The site on this Selenoprotein W-related protein from Halobacteriales posed a problem of mixed chemistry. Its largely helical surface set aromatic and aliphatic side chains among arginines and carboxylates, and covering nonpolar groups risks stripping water from their charged neighbours.

Target sequence: MPRVNIEYCAPCRLAGEATETRRVLADWLGQRHDLNVSCSPSSEELFCVSVDGDRVWCTDPDDRIDPFEAVAAVRSQLA

Starting antibody Fv: VH: QVQLVQSGAEVKKPGASVKVSCKAFGYTFTKYWIHWVRQAPGQGLEWVGWINADTGLTNYAQKFQGRVTMTRDTSISTAYMELSRLRSDDTAVYYCAREDIQYFSLEIWGQGTMVTVSS VL: DIQMTQSPSSVSASVGDRVTIACRASESIYKGLNWYQQRPGKAPQLLIYAASKLESGVPSRFSGSGSGTDFTLTINSLQPEDFATYYCQQGFPPISTFGGGTKLEIK

Co-folded model of the target and the binder:
């Protein structure tokens, strides 16, 4: 079972975006893959998604967080 | 060249079944999902369902549940859609389309198969 | 199920015009919205995926925008070959749905 983790800047107040990204990953990929999706707060200024410990998508915390790009990156990794 | 080639036109009576084929060329068939989309004369596009070419897992639009069966034969890179208990409003062009490996778009389409159900 | 509402159902325009077509989803699909062009008697062709990404070979006069529930397709400087029917489509699992289509006719 692939482990997907969302690492997000907690001081940047991105917990909501991380929770939403977790839900979107589960919704869009859960029908096609048996995934375990988790969120991890970080003190670093980052928003990154990893698959089995490998970061596959990162974005600037100041940019608009687009959960669909995370879906595309995770899907590409699992293909 | 990547393409999807569908079986020829069919004429059926109400109550019969039809099975349309979609043969893939130029790519690894099992890496992509195949969708079926239909279009009645003068009407819009209507999604019928998808099949995972690797696993055979399917999902169908609620309207077609119980009447449609999607299958594939990986040895000949071919997807199939069978629609049973045909009625006149099933008259349509039926398309197969390949879903993009990264995004959920339908990037490659077959030429379409006309199915006519005459009452 | 997610319903896709497309407007207008038809539009008449002249070569050189700017045309905008709208698509609304009944619930958020983020950027999971695709646009297709269908010329008479032909299979549909993908124009835009992920709301705003142009498919290879699509002229730059086509653009897409939006996220969430509200999306637009814009054609700048309409050309004769652009007279066709346009469909939006969402691919959100476990199903997919199409908008009702917009027929673009020459004025």
């Amino acid at each position: 079972m692939p482990r997907v983790n969302i690492e997000y800047c907690a001081p940047c107040r991105l917990a909501g975006e991380a929770t939403e990204t977790r839900r979107v990953l589960a919704d869009w990929l859960g029908q096609r893959h048996d995934l375990n999706v988790s969120c991890s707060p970080s003190s670093e200024e980052l928003f990154c998604v990893s698959v089995d410990g490998d970061r596959v998508w990162c974005t600037d915390p100041d940019d608009r967080i687009d959960p669909f790009e995370a879906v595309a990156a995770v899907r590409s990794q699992l293909a | 060249q990547v393409q999807l080639v569908q079986s020829g036109a069919e004429v059926k009576k109400p109550g019969a079944s039809v099975k349309v084929s979609c043969k893939a060329f130029g790519y690894t068939f099992t890496k992509y999902w195949i969708h079926w989309v239909r279009q009645a004369p003068g009407q819009g596009l209507e999604w019928v369902g998808w099949i995972n070419a690797d696993t055979g897992l399917t999902n169908y639009a609620q309207k077609f549940q119980g009447r449609v069966t999607m299958t594939r034969d990986t040895s000949i890179s071919t997807a199939y859609m069978e629609l049973s208990r045909l009625r006149s409003d099933d008259t349509a062009v039926y398309y197969c389309a390949r879903e993009d490996i990264q995004y959920f778009s339908l990037e490659i389409w077959g030429q379409g198969t006309m199915v006519t159900v005459s009452s | 199920d997610i319903q896709m509402t497309q407007s207008p159902s038809s539009v008449s325009a002249s070569v050189g015009d700017r045309v905008t077509i709208a698509c609304r989803a009944s619930e958020s699909i983020y950027k999971g919205l695709n646009w297709y062009q269908q010329r008479p008697g032909k299979a549909p062709q993908l124009l835009i995926y992920a709301a705003s990404k142009l498919e290879s070979g699509v002229p730059s006069r086509f653009s897409g925008s939006g996220s969430g529930t509200d999306f637009t397709l814009t054609i700048n400087s309409l050309q004769p070959e652009d007279f066709a029917t346009y469909y939006c489509q969402q691919g959100f699992p476990p199903i997919s749905t199409f908008g009702g289509g917009t027929k673009l006719e020459i004025k």

Nothing was measured in a laboratory: structures and outcomes alike were computed. Binder residues carry HC or LC for the heavy or light chain, and unprefixed residues belong to the target. Numbering runs sequentially along each chain. Each variant was compared with its parent, the best design up to that point.

## Variant 1

HC Leu57Lys was paired with LC Phe92Tyr. The leucine had no consistent contact, while the phenylalanine lay against Asp27 and Trp28. Carrying both substitutions, the binder was predicted to attach more firmly, and it became the parent. The lysine hydrogen-bonded to the Gln31 backbone, and the tyrosine kept the ring contacts while adding a hydrogen bond to Asp27. Either bond could have contributed.

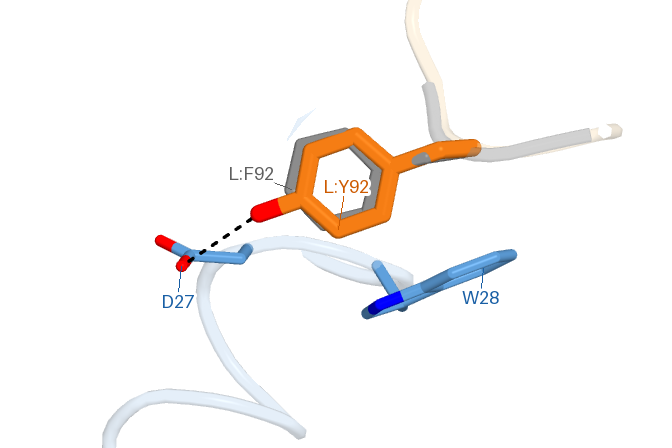
LC Phe92Tyr, with the old side chain gray, the new one orange, and target residues Asp27 and Trp28 blue. Each close-up shows one of several predicted models, with close polar atoms joined by dashes; the text goes by what most predictions agree on, which may be fewer bonds.

## Variant 2

HC Trp33Tyr and LC Pro93Met altered residues resting on Arg32, the proline also meeting Trp28. Per the model, the pair probably lowered affinity sharply, and it was set aside. No reliable complex emerged, so the new contacts were unknown. Losing proline's rigid ring may have loosened CDR-L3, although this variant could not separate the two effects.

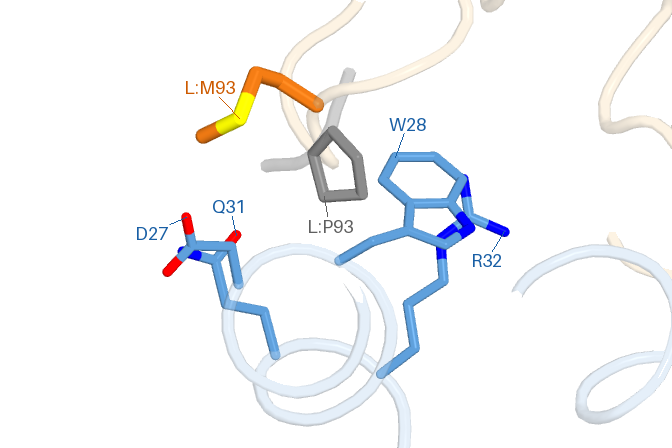
LC Pro93Met with Asp27, Trp28, Gln31 and Arg32.

## Variant 3

Through LC Gly91Asn, an amide was added where glycine had only grazed Trp28 and Arg32. Predicted affinity held steady, and the parent was retained. The asparagine made the same marginal contacts. Shifts elsewhere may have offset one another: LC Tyr30 gained a hydrogen bond to Glu20, for example, while HC Tyr103 left Phe68.

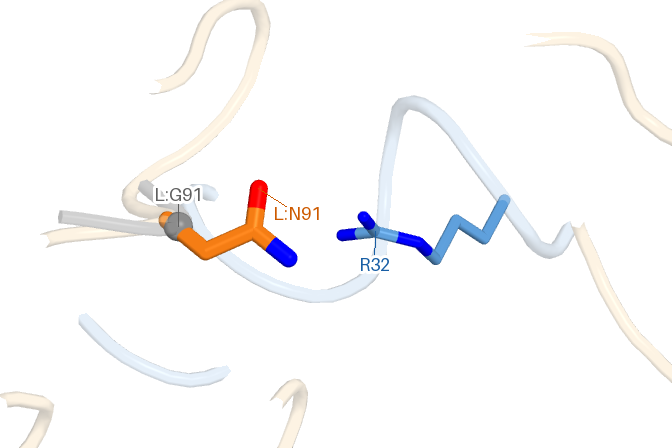
LC Gly91Asn beside Arg32.

## Variant 4

HC Glu99Asp shortened the acid that formed salt bridges with Arg32 and Arg75, and HC Phe104Gln replaced a ring seated among Trp28, Arg32, Phe68, Val71 and Arg75. With both made, the binder was expected to bind far worse. It could not be placed with confidence. Plausibly, the shorter acid reached the arginines poorly, or the polar amide was ill suited to a largely nonpolar pocket.

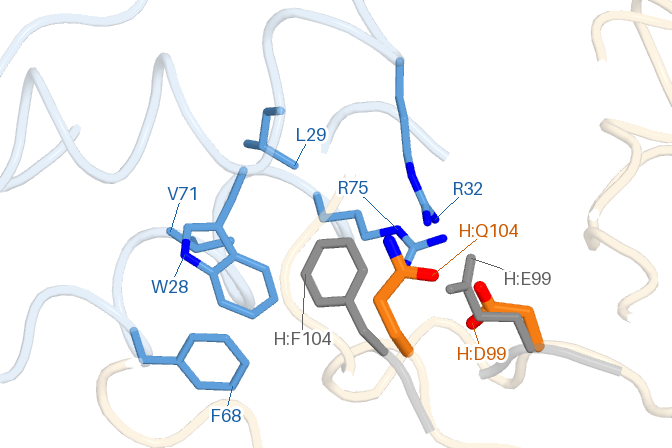
HC Phe104Gln and HC Glu99Asp, overlaid on the parent's pose, with Trp28, Arg32, Phe68 and Arg75.

## Variant 5

HC Glu99Asp, at the bridge between Arg32 and Arg75, was next combined with LC Gly91Gln, at the fringe of Trp28 and Arg32. Carrying these, the binder was predicted to attach much less firmly. Its position was uncertain. The recurrence of the shortened acid cast suspicion on it, but crowding by glutamine was also possible.

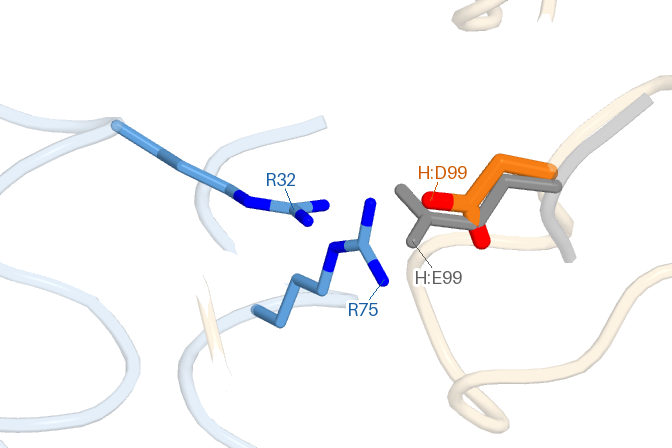
HC Glu99Asp, overlaid on the parent's pose, with Arg32 and Arg75.

## Variant 6

HC Ile101Met changed a neighbour of Ala79, while LC Tyr30Glu removed a side chain that covered Glu20 and Val24 and hydrogen-bonded to Arg23. According to the model, affinity probably dropped steeply. No dependable structure showed why, but an acid near Glu20 could have added repulsion to the loss of aromatic surface.

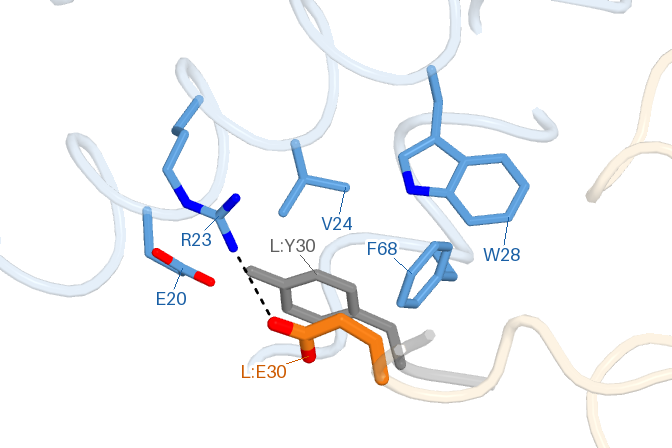
LC Tyr30Glu with Glu20, Arg23 and Val24.

## Variant 7

The binder was modified through LC Gly32Trp alone, at a glycine that brushed Trp28 and Phe68, and its computed affinity fell greatly. The binding geometry was unresolved. The glycine probably allowed a close approach to the target's rings, leaving no room for an indole.

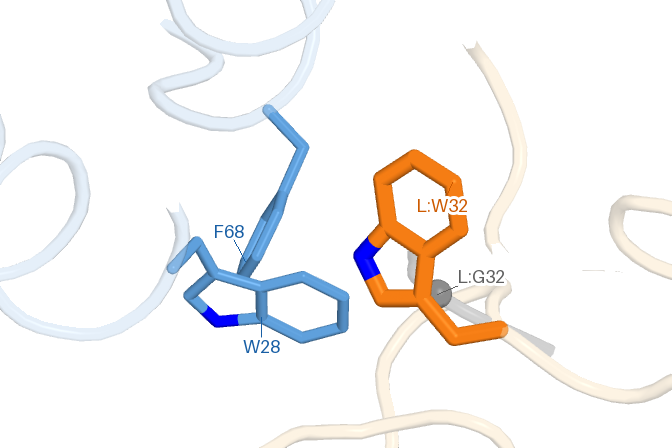
LC Gly32Trp beside Trp28 and Phe68.

## Variant 8

HC Phe104Met and LC Tyr30Lys replaced, respectively, the ring in the pocket by Trp28 and Phe68 and the ring along Glu20, Arg23 and Val24. Once both were made, much worse binding was predicted. No trustworthy arrangement was found. Flexible chains may have been poor replacements for flat rings at either position.

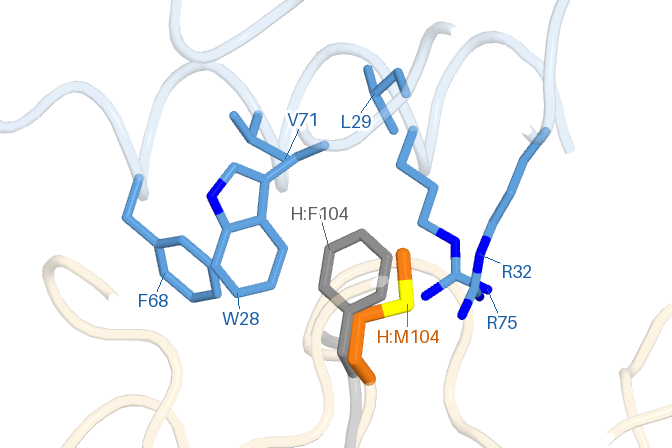
HC Phe104Met, overlaid on the parent's pose, with Trp28, Phe68 and Val71.

## Variant 9

HC Trp33Tyr, at the contact with Arg32, was joined by LC Ile29Val, where isoleucine had skimmed Trp28. Bearing this pair, the binder was predicted to hold the target more firmly, and both were carried forward. The smaller residues kept the same contacts, which left the gain unexplained. The result did suggest that LC Pro93Met had been the main liability in variant 2.

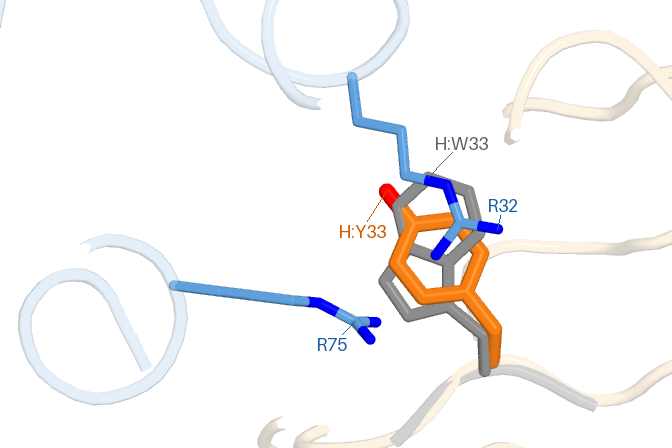
HC Trp33Tyr with Arg32 and Arg75.

## Variant 10

HC Tyr103Met replaced a phenol that hydrogen-bonded to Glu69 and leaned on Ala72. Per the model, this probably weakened affinity severely, so the tyrosine stayed. The complex could not be modelled reliably. Methionine offered neither a hydroxyl for the carboxylate nor a rigid face for the helix, and either loss may have mattered.

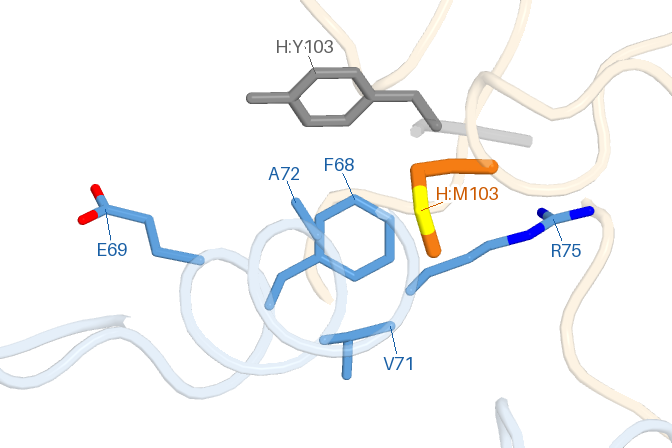
HC Tyr103Met with Phe68, Glu69 and Ala72.

## Variant 11

Through LC Ser96Pro, the binder was changed at a residue with no lasting target contact, and its predicted affinity rose. This variant became the parent. The proline also stayed clear of the target, but HC Trp50 now met Gln31 and LC Tyr30 met Phe68. A stiffer CDR-L3 may have improved the fit indirectly.

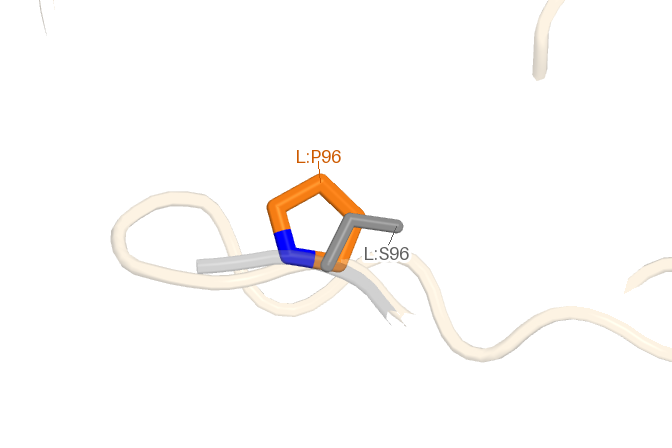
LC Ser96Pro, with no target residue near enough to draw.

## Variant 12

HC Ile101Gln was combined with LC Gly91Asn. The isoleucine had rested against Ala79, and the glycine had scarcely reached Trp28. With both made, the binder was expected to bind better, and both were kept. The glutamine's backbone hydrogen-bonded to Arg75, while the asparagine bonded to Trp28 through backbone and side chain. Since LC Gly91Asn had been neutral earlier, the gain may have come from the glutamine, or from the asparagine in its altered surroundings.

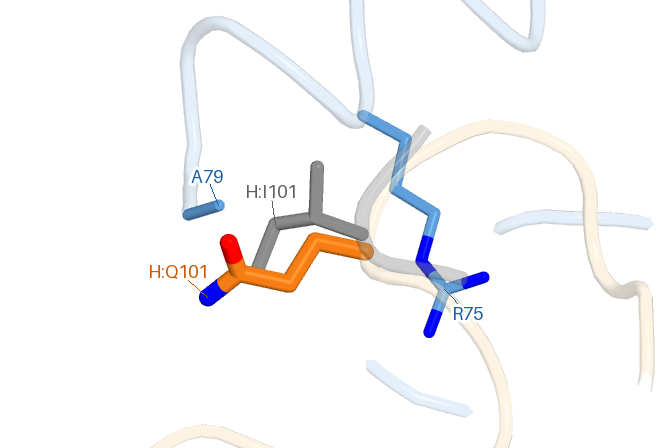
HC Ile101Gln with Arg75 and Ala79.

## Variant 13

LC Asn91Asp charged the amide position bonded to Trp28. Alongside it, LC Tyr92His replaced a phenol that hydrogen-bonded to Arg23 and Asp27 and lay over Asp27 and Trp28. Carrying both, the binder was predicted to attach far less firmly, and neither was kept. The histidine preserved the packing, but both positions lost their hydrogen bonds. Unlike an amide, a carboxylate cannot donate such a bond, and its charge may have been costly to bury.

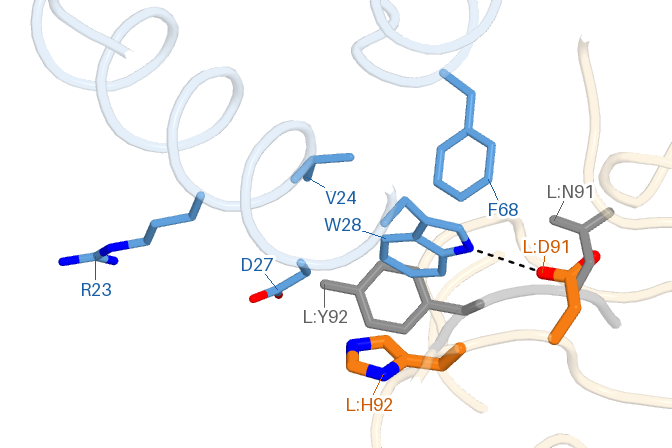
LC Tyr92His and LC Asn91Asp with Arg23, Asp27 and Trp28.

## Variant 14

HC Asn59Ser shortened a residue in glancing contact with Gln31, and HC Gln101Thr changed one whose backbone bonded to Arg75. In the model, the pair probably left affinity about the same, and the parent stood. Threonine kept the backbone bond, which requires no particular side chain. Serine gained a hydrogen bond to Gln31 as the backbone of LC Pro94 lost one, perhaps an even exchange.

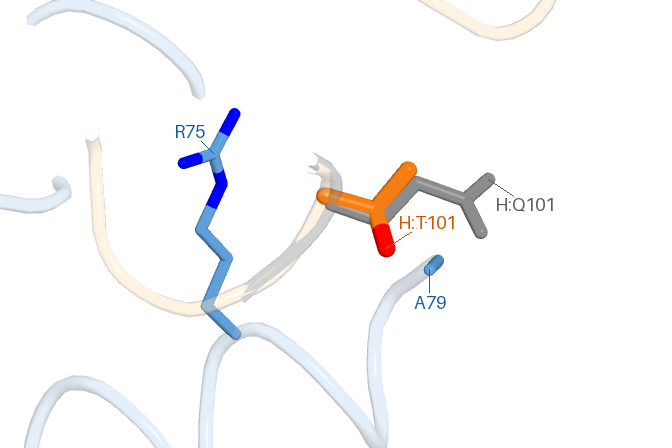
HC Gln101Thr with Arg75 and Ala79.

## Variant 15

LC Tyr92His alone modified the contact with Arg23, Asp27 and Trp28, and computed affinity fell. Histidine hydrogen-bonded to Asp27 and Trp28 but lost the Arg23 bond and the packing against Asp27, probably through its shorter reach. The decline was milder than in variant 13, implying that LC Asn91Asp had imposed a further cost there.

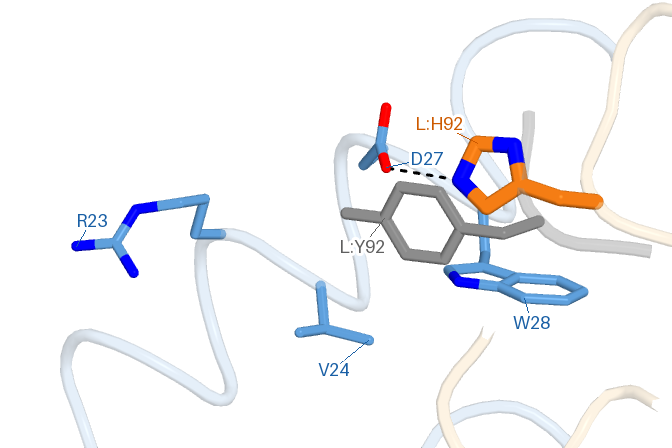
LC Tyr92His with Arg23, Val24, Asp27 and Trp28.

## Variant 16

HC Phe104Val shrank the residue enclosed by Trp28, Arg32, Phe68, Val71 and Arg75, while LC Lys53Thr replaced a salt-bridge partner of Glu69. With these made, the binder was expected to bind much worse. Valine reached only Arg75, and threonine made no persistent contact. An underfilled pocket, the missing charge pair or both probably accounted for the loss.

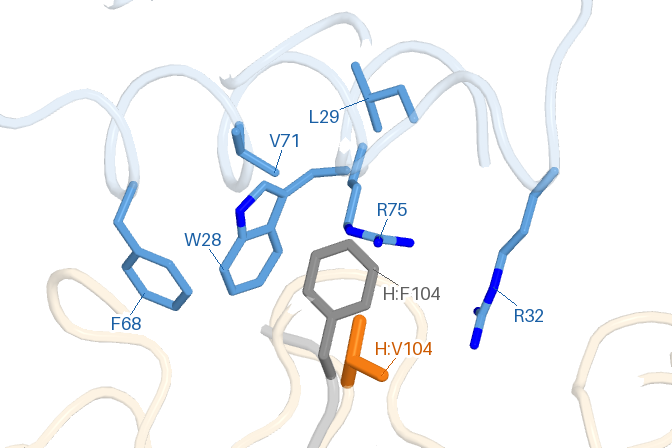
HC Phe104Val with Trp28, Arg32, Phe68, Val71 and Arg75.

## Variant 17

HC Phe104Ile put a branched chain in the same pocket, and LC Gly32Met enlarged the residue that lightly met Trp28 and Phe68. So substituted, the binder was predicted to attach far less firmly, and the parent remained. Its placement was too uncertain to assign contacts. Loss of the ring and crowding at the former glycine were both plausible causes.

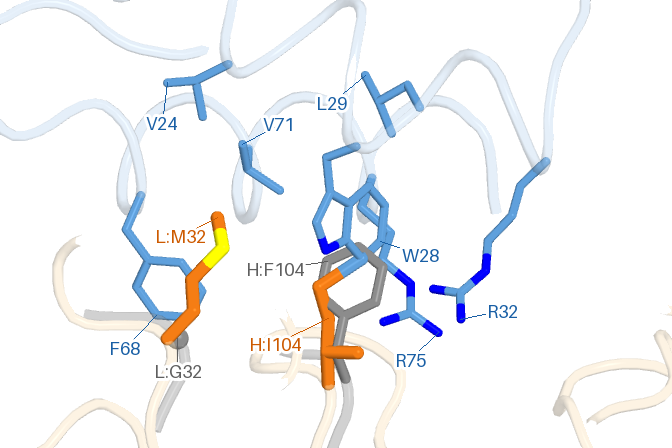
HC Phe104Ile and LC Gly32Met with Trp28, Phe68, Val71 and Arg75.

## The resulting design

Variant 12 was the best overall, with predicted binding far stronger than that of the starting Fv. It carried HC Trp33Tyr, HC Leu57Lys and HC Ile101Gln, together with LC Ile29Val, LC Gly91Asn, LC Phe92Tyr and LC Ser96Pro.

Final sequence: VH: QVQLVQSGAEVKKPGASVKVSCKAFGYTFTKYYIHWVRQAPGQGLEWVGWINADTGKTNYAQKFQGRVTMTRDTSISTAYMELSRLRSDDTAVYYCAREDQQYFSLEIWGQGTMVTVSS VL: DIQMTQSPSSVSASVGDRVTIACRASESVYKGLNWYQQRPGKAPQLLIYAASKLESGVPSRFSGSGSGTDFTLTINSLQPEDFATYYCQQNYPPIPTFGGGTKLEIK

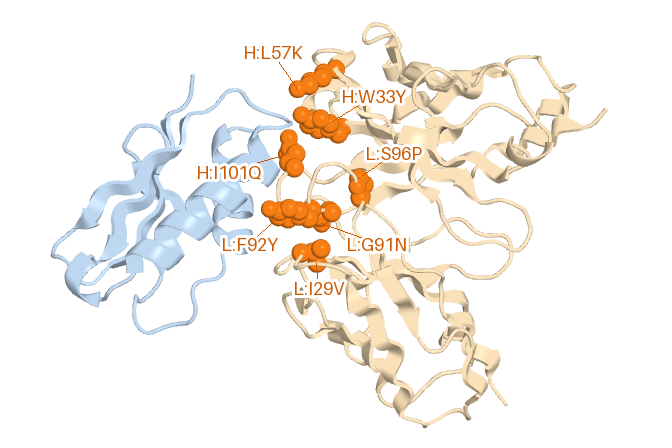
The final complex, with the target pale blue, the binder pale orange, and side chains that differ from the start as orange spheres.

The predictions favored an aromatic centre bordered by matched polar groups. HC Phe104 filled the pocket by Trp28, Phe68 and Val71. Around it, tyrosines combined packing with hydrogen bonds: HC Tyr103 to Glu69, LC Tyr92 to Arg23 and Asp27, and LC Tyr30 to Glu20 and Arg23. HC Glu99 paired with Arg32 and Arg75, while LC Lys31 and LC Lys53 met Asp66 and Glu69. Single substitutions supported HC Tyr103, LC Tyr92, the small LC Gly32 and the rigid LC Pro96. The other preferences rested on paired changes or modelled contacts.

On this evidence, the changes to avoid were exchanging those rings for nonaromatic or shorter side chains, shortening HC Glu99, adding bulk at LC Gly32, replacing LC Pro93 with a flexible chain, and placing an acid at LC position 30 or 91. HC position 101, which bonded through its backbone, appeared to allow more freedom.